Side-chain changes in a minibinder directed at RimM

The site on the ribosome maturation factor RimM from Burkholderiales posed a problem of mixed chemistry. Its strands and loops displayed aromatic rings and a methionine alongside arginines, whose long side chains are partly nonpolar but end in a positive charge. A 67-residue minibinder had to fit against this surface, where burying a polar group can cost as much as burying a nonpolar one gains. Nothing was measured; all structures and binding effects were predicted by a model.

Target sequence: MVRSARPARERVPLKIGAEARRAAGTRAEQVLAPVTDAPDDLVELGYIGDAYGIRGWIKVQPHTGEGESLLSADCWYFRRPGESTYTKADVMFSRAHSGTVVAQLRGSDNRTAAEALKGLQVWVPRSAFPSAGDDEFYWVDLIGAQVTNLQDESLGKVVGLLDNGVHTVLRVAYESPAADDKPAKTAERLIPFVGQYVQTVDVDAGRIVVDWGLDY

Starting binder: REIIAKEEKYKLFGEIMEIAMKLSEKNPKLDKYYDKLYDLLFKAKKNPKYRGEAFEAFEEMLKKAKQ

Computed backbone of the complex, before any changes:
Amino acid sequence: MVRSARPARERVPLKIGAEARRAAGTRAEQVLAPVTDAPDDLVELGYIGDAYGIRGWIKVQPHTGEGESLLSADCWYFRRPGESTYTKADVMFSRAHSGTVVAQLRGSDNRTAAEALKGLQVWVPRSAFPSAGDDEFYWVDLIGAQVTNLQDESLGKVVGLLDNGVHTVLRVAYESPAADDKPAKTAERLIPFVGQYVQTVDVDAGRIVVDWGLDY
Amino acid sequence: REIIAKEEKYKLFGEIMEIAMKLSEKNPKLDKYYDKLYDLLFKAKKNPKYRGEAFEAFEEMLKKAKQ
């Protein structure tokens, strides 16, 4: 028998198979509060996987391997893929666990409630991220930055990052002009995000200066 | 002076609560200790004056778990 503390009132009879499964769907609505004016700086940080234990904790798989912005936030926002509206919940407790974040949301107090949350995207406002240290930069702040070299030549715009197991690498998109009856197309430069090549990063200006040539 | 930075303190509270959750799953007699600790730890996140009580509740639960 899986044992948990009972609330002050017992309300549910035993042996409620099909109704329990349908009630699991509506338990997500009991945990998640609707949001009409979502913050304009929400960043998708991961998604909810399986329930963790029997007391309503969930596993969150971070999109990056760090999860620190998830751990620092007192409130998470949620959305299903393809939906336009958010919900939110208070984060009662969270901790890093084997490359995931485990957490308990307010109102998610049993496994059925936690299982109803599976598949939700987890979003946190950028303003709620911990302050970065010197020479530390969030990936979300680097995407969209204009990249120039030491000769003040444009190399393109950061459209993403890669982790090659040793370094972070900027994916810098630029337009390759039409040539030889071929249409213009987007190409990418792969620039290692390391001090040898990166001279300055100005997040507020959206600008990165690198020691990198146009023909690299 | 606080011994643990703010971020480390929040991480410690999550660690304590996860340990307590696992202990209570193994031994239902710990359910009331889990509930007390949960309440005190959440209060301690909001107000440092509850940290002493929260830590004592955790030690009490650990002691009971050894019986």

In the starting complex, M17, E18 and M21 of binder helix 1 lay against target Y52, W57 and F93, while E15 and E18 formed salt bridges with target R95. Helix 2 ran from target R55 to M92 and F93. Each design was made from, and compared with, the best binder so far, called the reference.

The change E7->Q left the ranking about the same, and the starting binder remained the reference. In this binder loop, glutamate had no persistent partner and glutamine only grazed target E68, so removing the charge probably disturbed little.

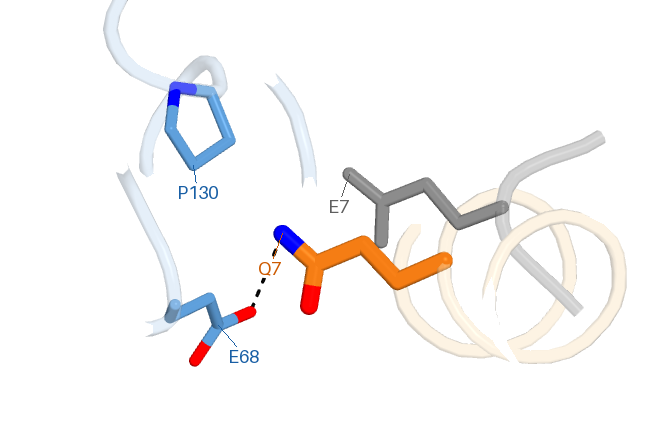
E7->Q is shown with target E68 and P130, with the old side chain in gray, the new one in orange and target residues in blue. Throughout, dashed lines are the polar contacts of just the one model drawn; only those that persist from model to model count as bonds in the text.

A design combining M21->I and Y34->W ranked lower and was dropped. Binder M21 had rested on target Y52, R55 and W57 from helix 1, and Y34 on R55 from helix 2. The variant could not be placed reliably. A branched isoleucine or a bulkier tryptophan may have fitted poorly around R55, but neither was tested alone.

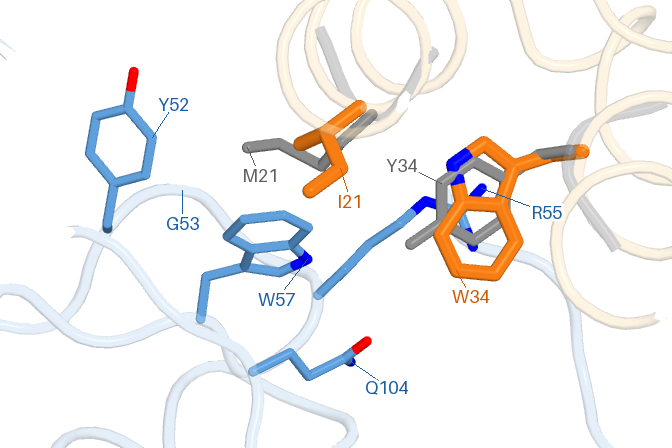
M21->I and Y34->W are laid onto the earlier pose beside target Y52, G53, R55, W57 and Q104.

Y10->K with F42->V came out ahead in the prediction, and both entered the reference. On helix 1, tyrosine had only brushed target S94, whereas lysine formed a salt bridge with target D74 and a hydrogen bond to the S72 backbone. On helix 2, valine touched target F93 as well as M92, the partner of the old phenylalanine, although binder K45 lost its packing against F93. The new charge pair, the fit of the smaller side chain, or both could explain the gain.

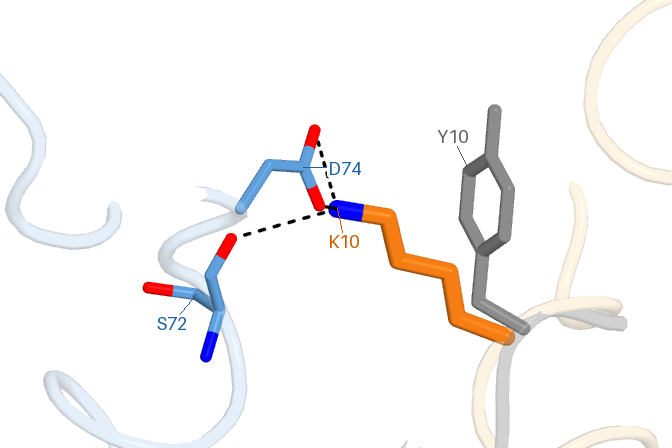
Y10->K is shown with target S72 and D74, the old binder laid onto the new pose.

Together, I3->K and E7->F were predicted to destabilize the complex and were not kept. In the reference, binder loop residue I3 nestled among target F137, F193, G195 and V198, and E7 now lay against target W139. No dependable pose emerged for the variant. Placing a charge in the nonpolar surroundings of I3 was a plausible cause, though the phenylalanine may also have contributed.

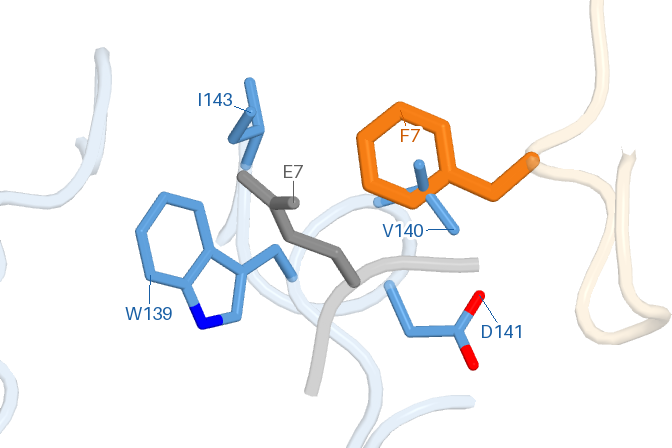
E7->F is laid onto the earlier pose near target W139, V140, D141 and I143.

E18->S and K45->R came out about level with the reference, which stood. Serine gave up the glutamate's contacts with target Y52 and replaced the R95 salt bridge with a hydrogen bond, while still touching W57 and R95. On helix 2, arginine kept the bond to the target M92 backbone and added one to that of V91. Either the salt bridge mattered little or gains elsewhere offset its loss.

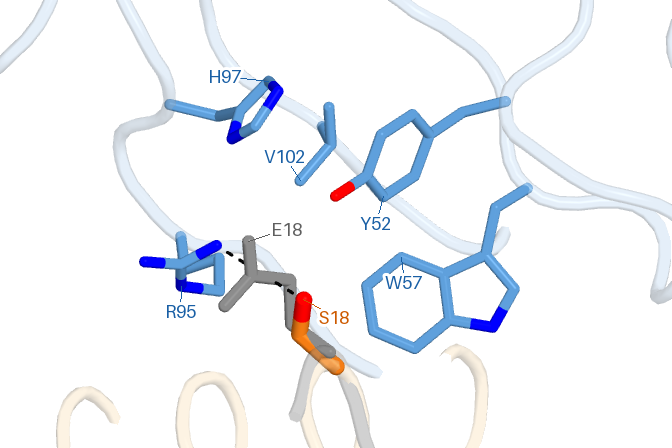
E18->S is shown among target Y52, W57, R95, H97 and V102.

Reversing a charge with E15->K made no appreciable difference to the score and was not adopted. By this stage binder E15, on helix 1, leaned on target R95 without a salt bridge. Lysine kept that contact despite bringing like charges close, which suggested that the position was tolerant of charge.

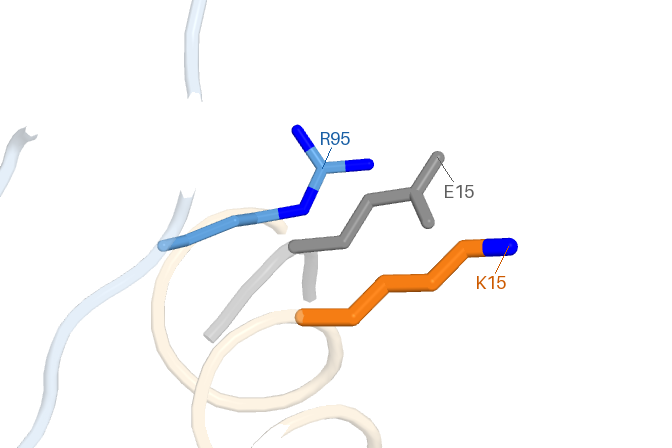
E15->K is shown beside target R95.

M17->L made the design less likely to bind, by the model, so methionine stayed. Both side chains reached from helix 1 to target W57 and F93. Elsewhere, binder Y38 lost contact with target M92 and binder K45 regained F93. These contacts did not clearly explain the result, although unbranched methionine may conform to the rings better than leucine.

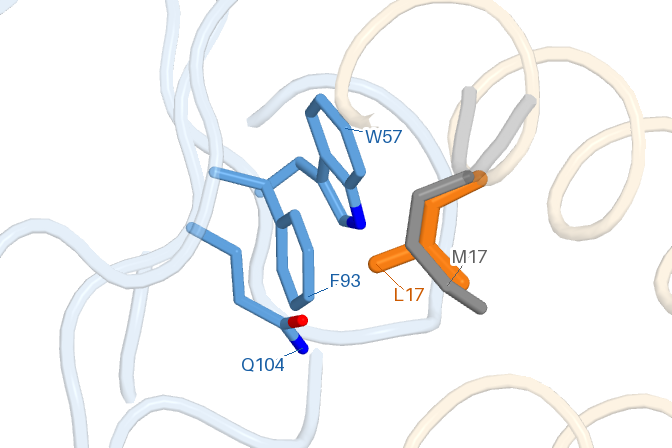
M17->L is shown with target W57, F93 and Q104.

E18->F was predicted to stabilize the complex and was carried forward. Phenylalanine surrendered the hydrogen bond to target Y52 and the salt bridge with R95, but retained packing against Y52, W57 and R95 and extended it to H97 and V102. A nonpolar ring suits aromatic neighbours and the hydrocarbon stem of an arginine, and is cheaper to remove from water than a carboxylate. Filling this pocket apparently mattered more than pairing with its charge, consistent with the earlier tolerance of serine.

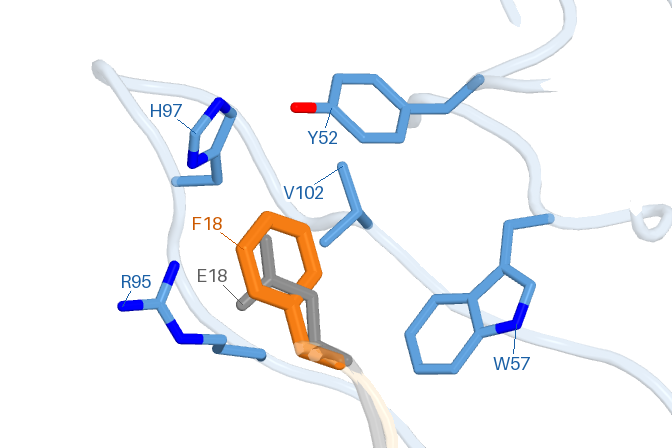
E18->F is shown among target Y52, W57, R95, H97 and V102, the old binder laid onto the new pose.

The design carrying F13->Y was superior by the score and became the reference. Either ring lay against target F93 from helix 1, and the added hydroxyl showed no hydrogen bond to the target. The binder shifted, however, and its D35 gained a salt bridge with target R55. The benefit may have been indirect, since the local contacts did not account for it.

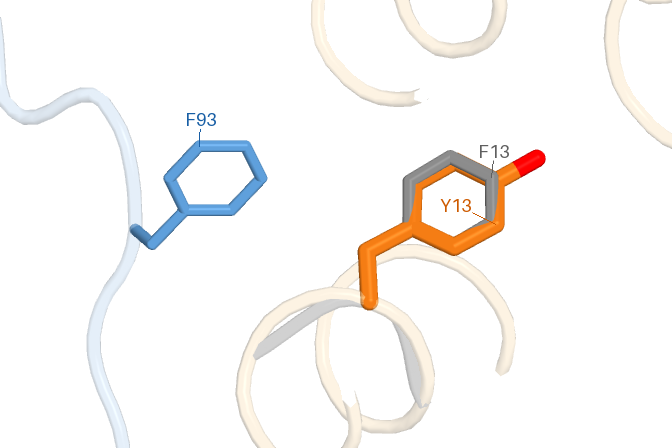
F13->Y is shown beside target F93, the old binder laid onto the new pose.

K10->R with L40->K came out behind, leaving the reference unchanged. In that reference, binder K10 bonded to the backbone of target L71, S72 and A73 and paired with D74. Arginine lost the A73 bond but kept the rest in a shifted pose. Position 40, on helix 2, had no lasting target contact with either residue. The compact amino group of lysine may have suited the backbone site better, or losing L40 may have unsettled the binder's own fold.

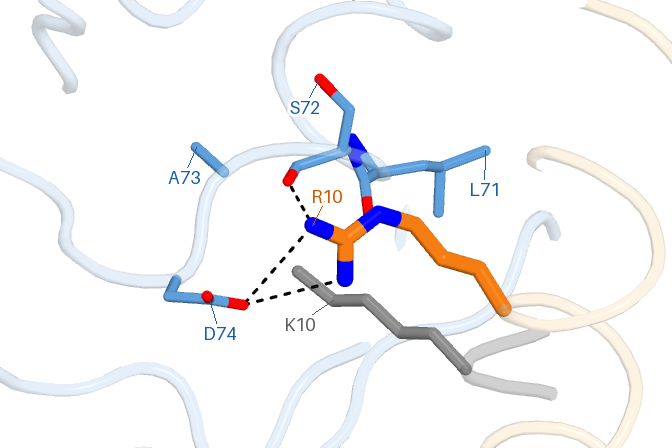
K10->R is shown with target L71, S72, A73 and D74.

The pair K36->V and Y38->M, both on helix 2, ranked lower and was discarded. Binder Y38 had packed against target F93 and Q104, whereas methionine only skimmed them and M92. The pose moved, and new contacts from binder D31 and Y34 evidently did not compensate. Loss of the broad ring was a likely cause, but valine is a poor helix former and could have mattered at position 36, which engaged the target in neither design.

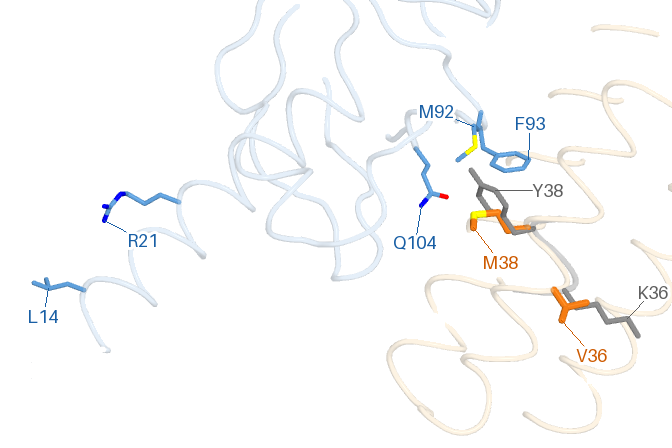
Y38->M and K36->V are shown with target L14, R21, M92, F93 and Q104.

With F18->Y, Y34->F and L40->M, the design was far inferior by the score, and none of the changes was retained. Tyrosine at 18 hydrogen-bonded to target Y52 but lost packing on W57 and H97. Phenylalanine at 34 stayed against target R55 but lacked the hydroxyl that had bonded to W57, and position 40 remained out of contact. As the pose shifted, binder D35 lost its salt bridge with R55. Both aromatic changes thus removed contacts with W57, a possible reason for the large drop, though their shares could not be separated.

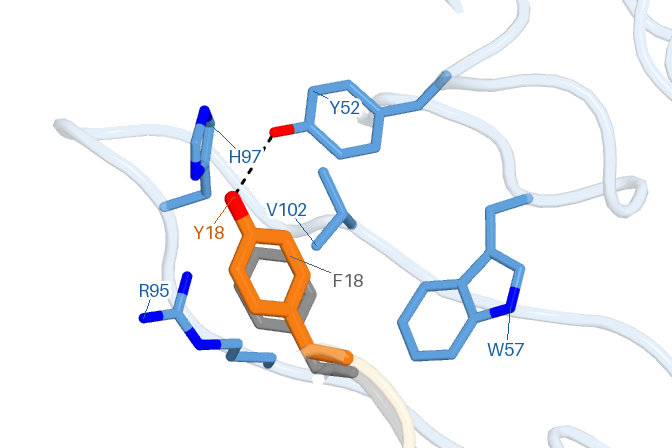
F18->Y is shown among target Y52, W57, R95, H97 and V102.

F18->P alone fell far behind in the prediction, and phenylalanine was kept. The model found no reliable arrangement for the complex. Proline could hardly replace a ring spanning target Y52, W57, R95, H97 and V102, and, lacking a backbone amide hydrogen, it probably also distorted helix 1.

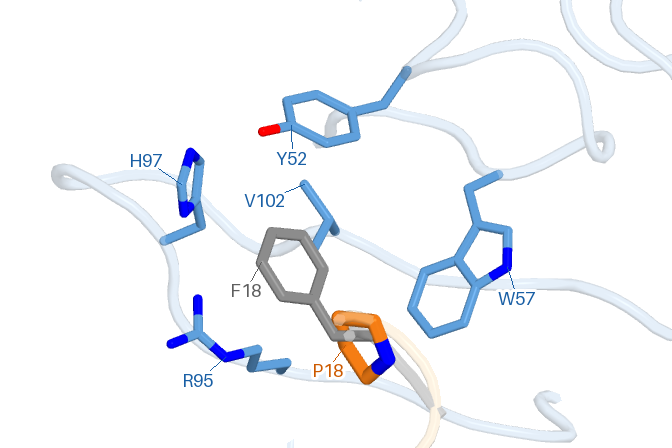
F18->P is laid onto the earlier pose among target Y52, W57, R95, H97 and V102.

K22->E, S24->A and E25->D, all on helix 1, made the design more likely to bind, by the model, and gave a new reference. Glutamate at 22 hydrogen-bonded to target Y52, which lysine had scarcely reached. Alanine at 24 packed against target R55, the serine's former partner, and bonded to it through the binder backbone. Aspartate at 25 lost contact with target G53, kept the packing and backbone bond at I54, and added a salt bridge with R55. In the shifted pose, binder M21 and D35 lost their contacts with R55. Better polar pairing along this target loop may have outweighed those losses, but no single change could be credited.

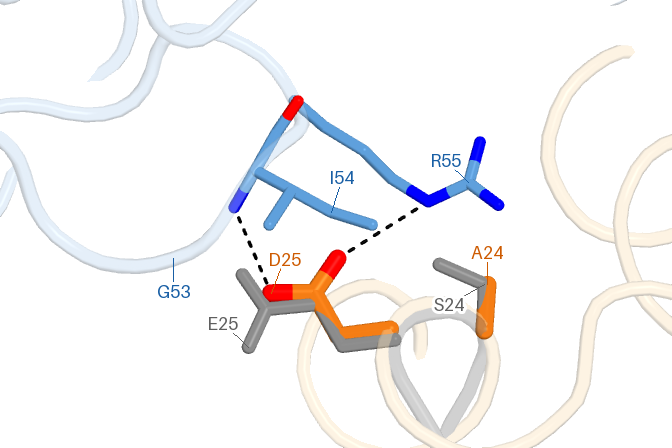
E25->D and S24->A are shown with target G53, I54 and R55, the old binder laid onto the new pose.

A24->S, D31->S and K45->V together ranked about even with the reference and did not replace it. Both serines hydrogen-bonded to target R55. The salt bridge from binder D31 disappeared, but the pose moved and the one from D35 returned, perhaps as a substitute. Valine at 45 gave up the lysine's contacts with target M92 and F93, which suggested that these were dispensable in this setting.

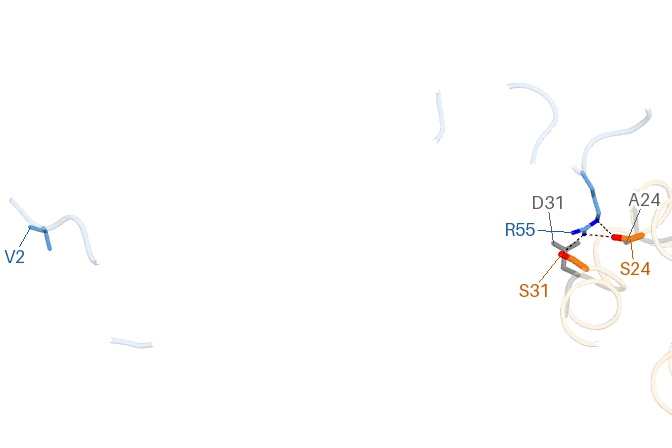
A24->S and D31->S are shown with target V2 and R55.

The best design overall carried Y10->K, F13->Y, E18->F, K22->E, S24->A, E25->D and F42->V. It ranked far higher than the starting binder, and its interface was predicted with confidence.

Final binder: REIIAKEEKKKLYGEIMFIAMELADKNPKLDKYYDKLYDLLVKAKKNPKYRGEAFEAFEEMLKKAKQ

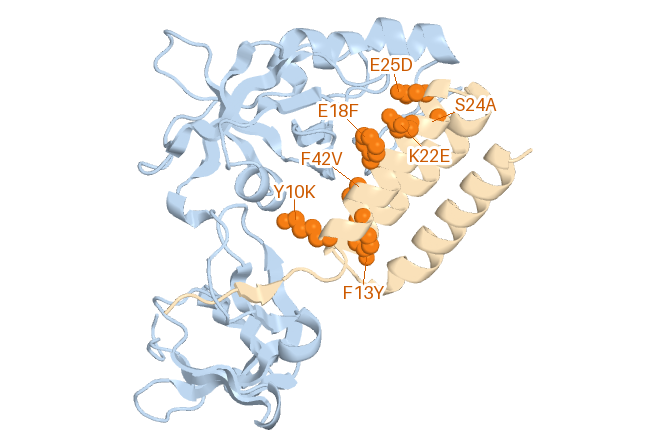
The whole final complex is shown with the target in pale blue, the binder in pale orange and the side chains that differ from the start as orange spheres.

The predictions favored a nonpolar and aromatic centre on the binder. The clearest evidence, from single changes, supported phenylalanine at 18 in the pocket of target Y52, W57, R95, H97 and V102, methionine at 17 against W57 and F93, and tyrosine at 13 beside F93. Binder M21, Y34, Y38 and V42 completed this surface, though they were tested only in combinations. Grouped changes also pointed to polar partners at the edges: lysine at 10 for target D74 and the nearby backbone, and acidic residues at 22 and 25, with a small residue at 24, for the target loop from Y52 to R55. Charge at binder positions 15, 31 and 45 appeared less important. The predictions disfavored proline at 18 and leucine at 17 and, less certainly, a charge at 3, a ring hydroxyl at 18, and replacement of the tyrosines at 34 and 38.